The starting design was a nanobody (VHH) of 114 residues, and the model could not settle on how it sat against its target, a response regulatory domain-containing protein from Spirosomataceae. All the structures and outcomes here were computed, so they are plausible predictions that no experiment has checked.

Target sequence: MKRVLIIDDEEDICILLQRYLSKNSMDVSYENTLTDGLTAIKRTKPDVVLLDNNLPDGLGINHINSIKTQFPEIKVYMISAYSSLQNEATQNGADRFIPKPFELSTIVNLIK

Starting nanobody: QVQLVESGGGLVQAGGSLRLSCAASGSTSSDLDMGWYRQAPGKQRELVAAILADGRTVYADSVKGRFTLSRDNAKNTVYLQMNSLKPEDTAVYYCNVIDSDEYWGQGTQVTVSS

The two are predicted to dock like this:
């Protein structure tokens, strides 16, 4: 069972993703700030992190490299409405870039 | 098995309102997470709004404040009230169970003229 951490400040999206991914045999949690998300990564070491860029306490893209350096086995998928960030996210070590808007099935297929 | 039928689409001027209906049969829809999706020509189908079995609602950012979901359990129907419509809301609107991969209906056309 894949363990997934969502880091996104939009609670509605987190709830929907958690329900949908859990129905697809994943163990899903979420945090609404970058600080709480980084703490959860260290504590639980999920298999996949879905990382939004624009968080209330910082930019997710600035933390991809440190996550991948400390935890190379964790997959980091960046989610953003700004496709111009795709090259920088990939250069910082993101395993995937997911543009908004996205379909829920796309997320499931990437994680399976 | 649940069967779903969309209705209530039409032609409306920008700023206008429509109410879409998703009538369910065969099963009680109130036990299901129900979603409204839309697809414009040449674009991917996107989730617009969802009403979860526990009553919570979720909206795409592009429609927040303008669209409202509600459920009438006596009629086994989910409604999407669409206010302040814009030309970019023009699409075929579909309802479906959030977890369902396969059984899309014909949808209902919404056309918003400028």
């Amino acid at each position: 069972m894949k363990r997934v951490l969502i880091i996104d400040d939009e609670e509605d999206i987190c709830i929907l993703l958690q329900r949908y991914l859990s129905k697809n045999s994943m163990d899903v949690s979420y945090e609404n700030t970058l600080t709480d998300g980084l703490t959860a990564i260290k504590r639980t070491k999920p298999d996949v992190v879905l990382l939004d860029n624009n968080l209330p306490d910082g930019l997710g893209i600035n933390h991809i490299n440190s996550i991948k350096t400390q935890f190379p086995e964790i997959k980091v998928y960046m989610i953003s409405a700004y496709s111009s960030l795709q090259n920088e996210a990939t250069q910082n070590g993101a395993d995937r870039f997911i543009p908004k808007p996205f379909e829920l099935s796309t997320i499931v297929n990437l994680i399976k | 098995q649940v069967q779903l039928v969309e209705s209530g689409g039409g032609l409306v001027q920008a700023g206008g309102s429509l109410r879409l209906s998703c009538a369910a049969s065969g099963s009680t829809s109130s036990d299901l997470d129900m979603g409204w999706y839309r697809q414009a020509p040449g674009k991917q189908r996107e989730l617009v709004a969802a009403i979860l079995a526990d009553g919570r609602t979720v909206y795409a950012d592009s429609v927040k404040g303008r669209f409202t979901l509600s459920r009438d359990n006596a009629k086994n129907t989910v409604y999407l009230q669409m206010n302040s419509l814009k030309p970019e809301d023009t699409a075929v609107y579909y309802c479906n169970v959030i977890d369902s991969d396969e059984y899309w209906g014909q949808g209902t056309q919404v056309t918003v003229s400028s």

Residues are numbered sequentially along each chain, not by an antibody scheme. Every substitution was in the nanobody, and each variant was compared with the baseline, the best design up to that point.

## Variant 1: D33Y and T57K

D33Y in CDR1 and T57K in CDR2 together came out behind in the prediction. The pair exchanged an acid for an aromatic ring and added a positive charge. Neither design had a reliable placement on the target, so contacts could not explain the result.

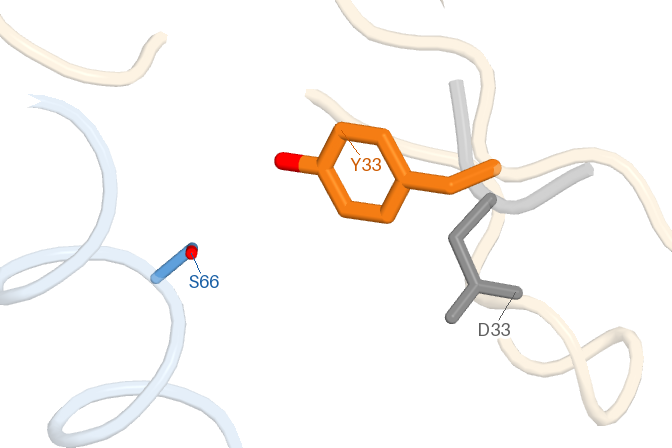
D33Y near target Ser66, with the old binder laid onto the new pose; in the close-ups the old side chain is gray, the new one orange and target residues blue. The close-ups each come from a single predicted structure, whose polar contacts are dashed; some don't hold up in repeat predictions, and the text doesn't count them.

## Variant 2: R56M and D99F

The calculation disfavored R56M in CDR2 combined with D99F in CDR3. Both replaced charged side chains with hydrophobic ones. Such groups generally help when they have a matching surface to bury against, but no dependable interface emerged.

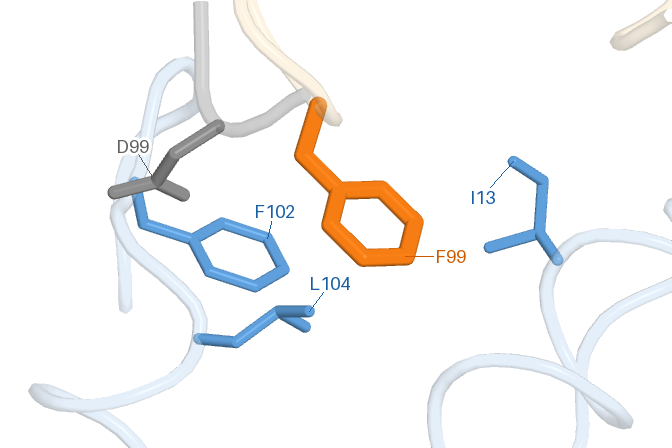
D99F with target Ile13, Phe102 and Leu104, the old binder laid onto the new pose.

## Variant 3: L52N

L52N, in CDR2, came out behind in the prediction. A polar amide replaced a hydrophobic side chain of similar size. The pose remained uncertain, leaving no contacts to interpret.

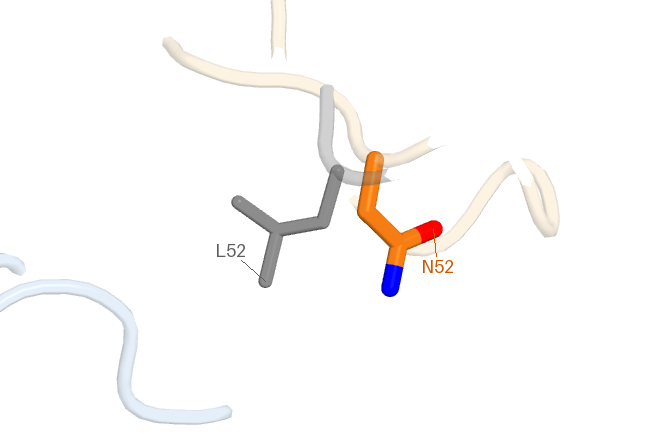
L52N, the old binder laid onto the new pose, with no target residue close enough to draw.

## Variant 4: D33N

D33N was disfavored by the calculation. Asparagine kept nearly the shape of the binder's Asp33 while removing its charge. That hinted at a role for the charge, though neither design had a trustworthy pose to show one.

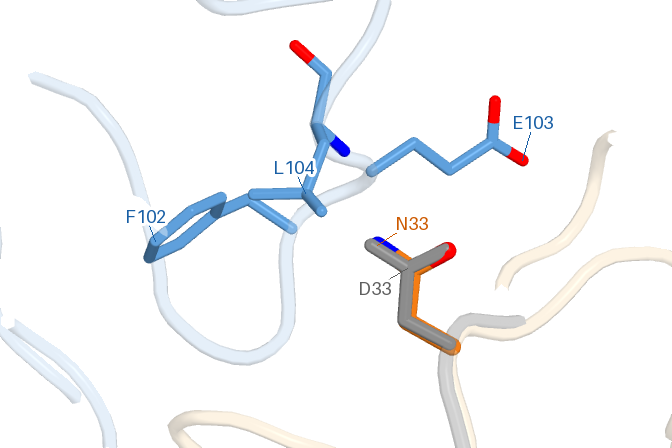
D33N with target Phe102, Glu103 and Leu104, the old binder laid onto the new pose.

## Variant 5: V58N and D99T

With V58N in CDR2 and D99T in CDR3, the design came out behind in the prediction. Both positions became polar and neutral. The placement was still unresolved, and the cost could not be assigned to either substitution.

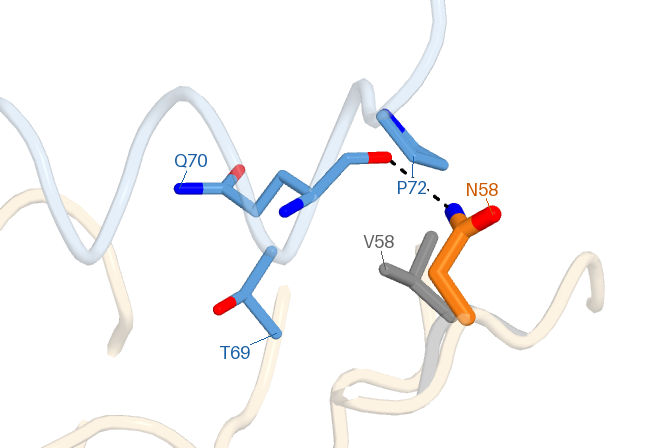
V58N with target Thr69, Gln70 and Pro72, the old binder laid onto the new pose.

## Variant 6: I98V

I98V, in CDR3, came out ahead in the prediction. With isoleucine there had been no reliable pose, whereas the binder now settled with Val98 against target Tyr20. Valine is one carbon shorter but still branched and hydrophobic, so it may have let the loop fit more comfortably beside the aromatic ring.

In this pose the binder's Asp33 formed salt bridges with target Arg19 and Lys23, and CDR2 lay along the same helix, from Arg19 to Asp12. This variant became the baseline.

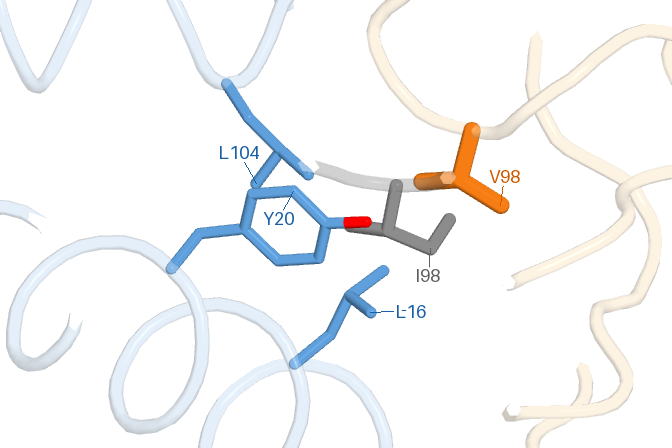
I98V with target Leu16, Tyr20 and Leu104.

## Variant 7: D54L

The calculation disfavored D54L in CDR2. The binder's Asp54 had formed a salt bridge with target Arg19. Leucine is about the same size but cannot pair with a charge, which probably contributed to the pose becoming uncertain again.

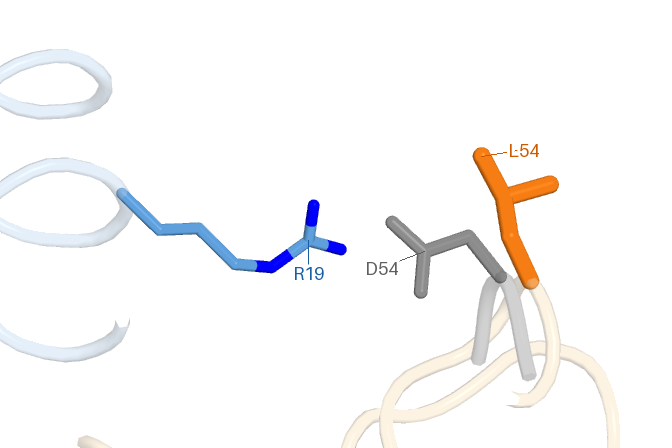
D54L with target Arg19.

## Variant 8: L52G

L52G came out far behind in the prediction. The binder's Leu52 had rested against target Arg19, whose side chain offers a hydrocarbon stem as well as a charged tip. Glycine removed that packing surface and may also have loosened the loop. The model no longer placed the binder reliably.

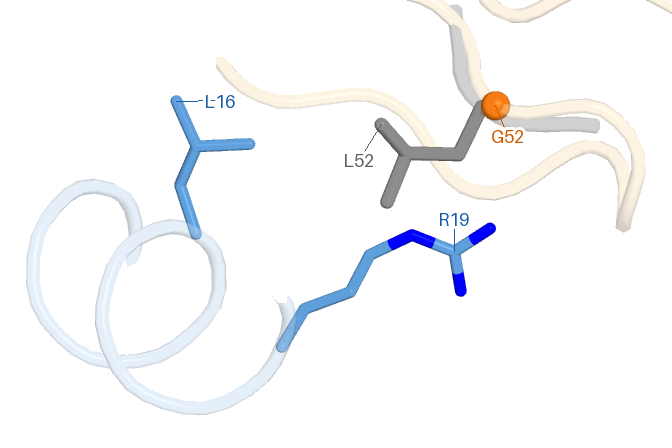
L52G with target Leu16 and Arg19, the variant laid onto the earlier design's pose.

## Variant 9: D33S

D33S was strongly disfavored by the calculation. Besides its salt bridges to target Arg19 and Lys23, the binder's Asp33 had lain against Arg19 and hydrogen-bonded to Tyr20. Serine can hydrogen-bond, but it is shorter and neutral, so it probably could not hold these partners together. The defined pose was lost.

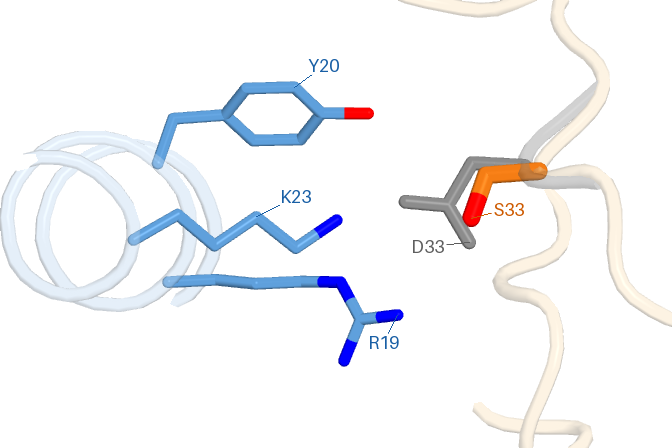
D33S with target Arg19, Tyr20 and Lys23, the variant laid onto the earlier design's pose.

## Variant 10: L52H and Y59Q

Combining L52H and Y59Q, both in CDR2, put the design far behind in the prediction. The binder's Leu52 had touched target Arg19, and the backbone of its Tyr59 had hydrogen-bonded to target Asp12. No dependable pose remained. Glutamine could in principle keep a backbone bond, making the polar histidine ring a plausible cause, but the effects were not separated.

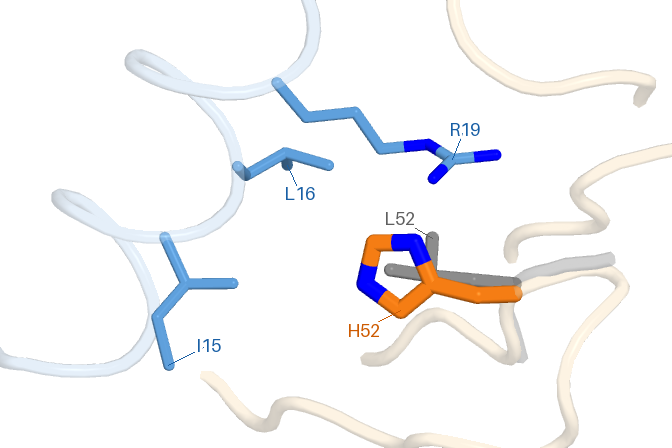
L52H with target Ile15, Leu16 and Arg19, the variant laid onto the earlier design's pose.

## Variant 11: D33W

The calculation strongly disfavored D33W. Tryptophan brought a large ring to the place where the binder's Asp33 had engaged target Arg19, Tyr20 and Lys23, and the placement became unreliable. Since small and large replacements had both fared poorly, the missing negative charge was the simplest shared explanation.

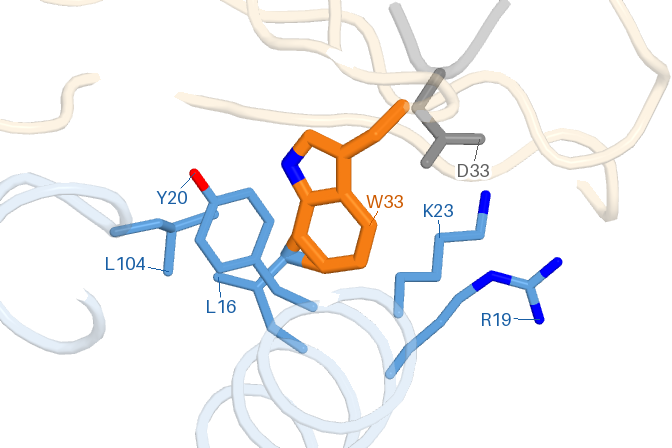
D33W with target Leu16, Arg19, Tyr20, Lys23 and Leu104.

## Variant 12: V58L

V58L, in CDR2, was favored by the calculation. The binder's Val58 had contacted only target Asp12. Leucine kept that contact and also reached Ile15 and Leu16, about a turn along the helix. Covering these hydrophobic side chains was the likely source of the gain. The new baseline carried I98V and V58L.

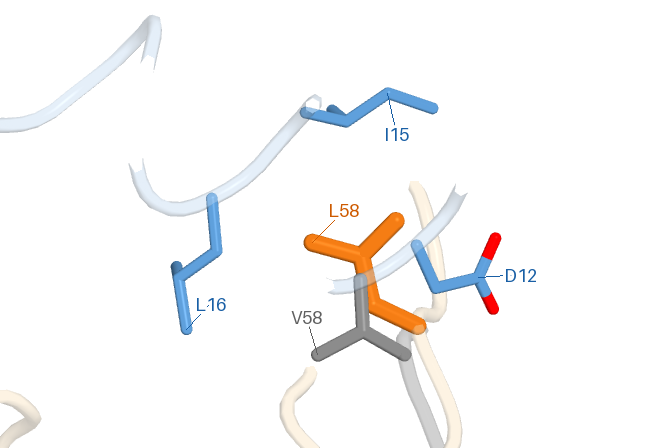
V58L with target Asp12, Ile15 and Leu16.

## Variant 13: Y59T and D99E

Y59T in CDR2, paired with D99E in CDR3, came out far behind in the prediction. The binder's Thr59 kept the backbone hydrogen bond to target Asp12. Its Asp99 had sat against target Tyr20 and Leu104 and hydrogen-bonded to the backbone of Ser105. The longer Glu99 kept Tyr20 but gave up Leu104 and Ser105, contacting Lys23 and forming a salt bridge with it instead.

A new salt bridge therefore did not guarantee a better prediction. The lost contacts may have mattered more, although removing the tyrosine ring could also have contributed.

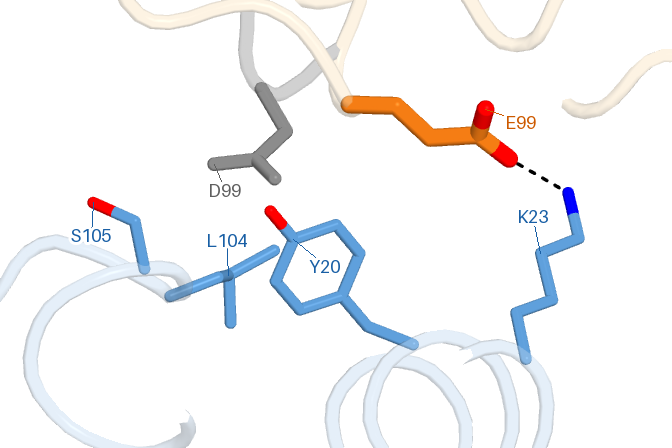
D99E with target Tyr20, Lys23, Leu104 and Ser105.

## Variant 14: D33N

D33N, tried again on the current baseline, was strongly disfavored by the calculation. Here the binder's Asp33 had a salt bridge with target Arg19 and a hydrogen bond to Tyr20, and with asparagine the pose became uncertain. Because an amide retains similar size and can still hydrogen-bond, this was the clearest suggestion that the charge itself mattered.

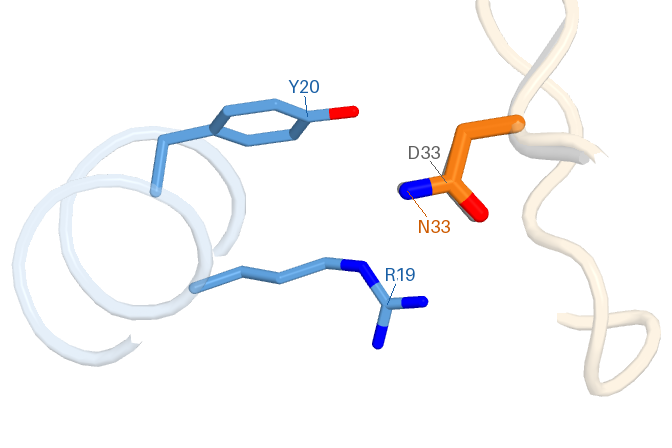
D33N with target Arg19 and Tyr20, the variant laid onto the earlier design's pose.

## Variant 15: A53S and D101N

A53S in CDR2 and D101N in CDR3 together came out ahead in the prediction. The binder's Ala53 had only grazed target Arg19, while the hydroxyl-bearing Ser53 hydrogen-bonded to it. Position 101 made no consistent contact with the target before or after. The new bond offered a plausible explanation, but removing a charge at 101 could have helped indirectly. Both substitutions joined the baseline.

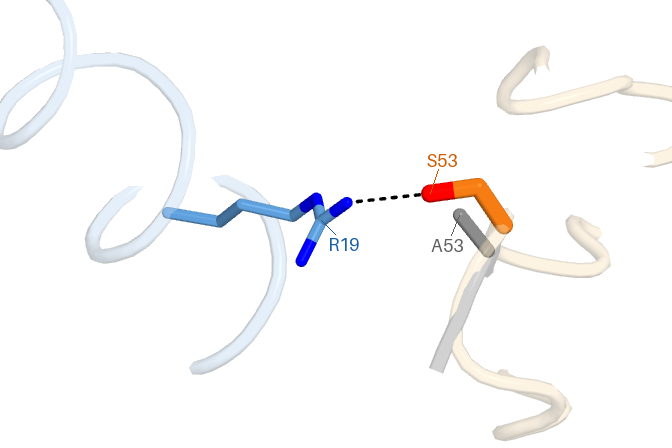
A53S with target Arg19.

## Variant 16: D54E and T57P

The calculation favored D54E with T57P, both in CDR2. The binder's Glu54 preserved the salt bridge to target Arg19, and Pro57, like the threonine before it, only brushed target Asp12. The contacts changed instead at the binder's Arg56, which came to rest against target Ile15 and was no longer close to the like charge of Arg19.

The longer acid, the more rigid proline or both may have reshaped the loop and eased that repulsion. Both were carried forward.

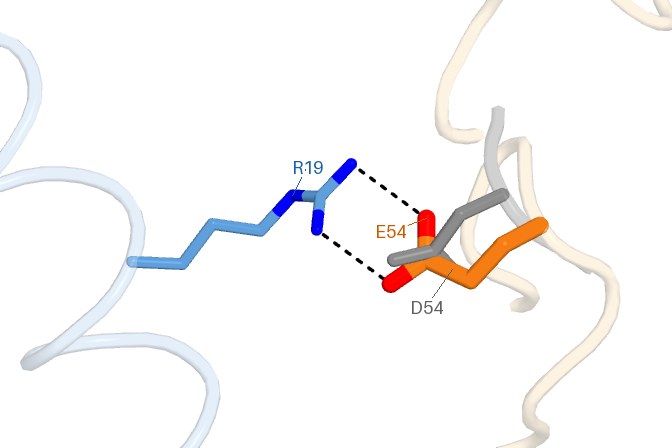
D54E with target Arg19.

## Variant 17: R56K and S100R

R56K in CDR2, together with S100R in CDR3, came out far behind in the prediction. The binder's Lys56 kept only a glancing contact with target Ile15, and position 100 had no persistent target partner in either design.

Elsewhere, the binder's Arg45 gained a salt bridge with target Glu103, its Leu47 and Ala50 met target Leu16, and its Asp61 moved away from the like-charged target Asp9. However, binder residues Asp33 and Val98 both lost their contacts with target Tyr20. The binder seemed to have shifted, giving up more at Tyr20 and Ile15 than it gained, though neither substitution could be singled out.

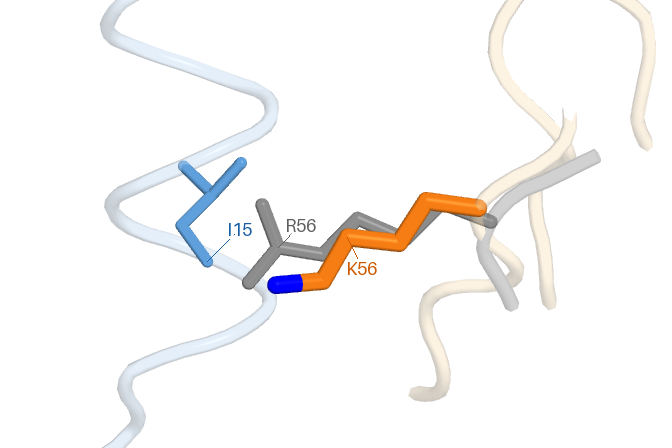
R56K with target Ile15.

## Variant 18: L52D

L52D was strongly disfavored by the calculation. An acid beside target Arg19 might have seemed complementary, but replacing the binder's Leu52, which had leaned against that residue, left no reliable pose. Together with asparagine, glycine and histidine, this suggested that position 52 needed hydrophobic bulk. The binder's Asp33 and Glu54 already supplied negative charge to Arg19.

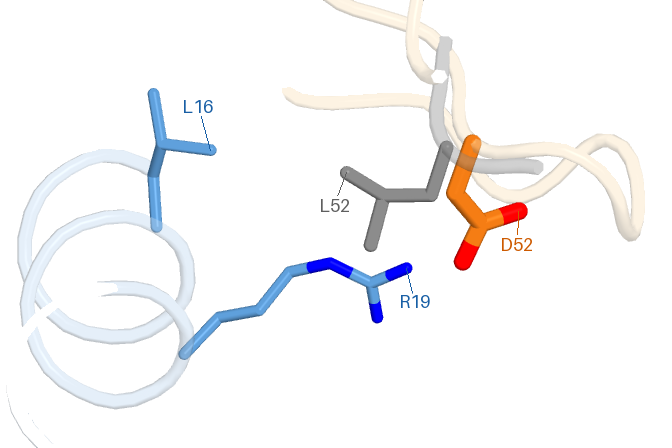
L52D with target Leu16 and Arg19, the variant laid onto the earlier design's pose.

## What the predictions favored

The best design overall was variant 16, carrying A53S, D54E, T57P, V58L, I98V and D101N. It came out far ahead of the start in the prediction and had a confidently modelled interface.

Final nanobody: QVQLVESGGGLVQAGGSLRLSCAASGSTSSDLDMGWYRQAPGKQRELVAAILSEGRPLYADSVKGRFTLSRDNAKNTVYLQMNSLKPEDTAVYYCNVVDSNEYWGQGTQVTVSS

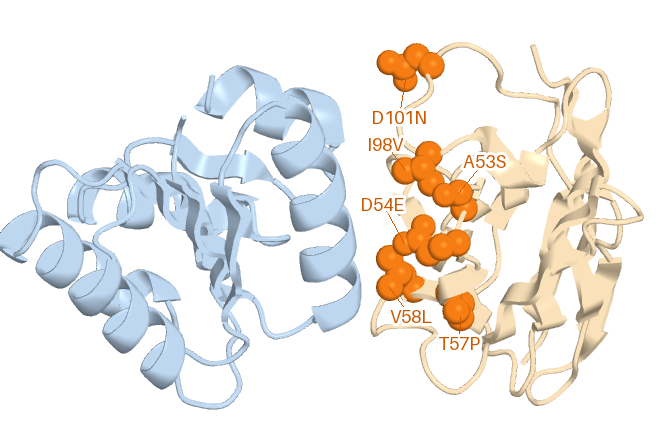
The whole final complex, with the target pale blue, the binder pale orange and the side chains that differ from the start as orange spheres.

The predictions favored a binder that followed the target helix from Asp12 to Lys23 and surrounded Arg19. Binder Asp33 was central, pairing with Arg19 and Lys23 and hydrogen-bonding to Tyr20. Arg19 was also served by an acid at binder position 54, a hydrophobic leucine at 52 and a small hydrogen-bonding serine at 53, although the serine was never tested alone.

On either side, the calculation favored closely fitted packing. Binder Leu58 covered target Asp12, Ile15 and Leu16, with binder Arg56 also against Ile15. The compact binder Val98 met target Tyr20, and binder Asp99 lay against Tyr20 and Leu104. At the edges, target Asp12 engaged the binder's Tyr59 backbone and framework Lys64, while framework Gln44 and Glu46 touched target Pro101. Framework Asp61 contacted target Glu10, including through a backbone hydrogen bond, but its charge sat close to both Asp9 and Glu10, a possible liability left untested.

The predictions argued against removing the negative charge at binder position 33 or 54, and against making position 52 tiny, polar or charged. They also cautioned against trading established contacts with target Tyr20, Ile15 or Leu104 for a new salt bridge elsewhere.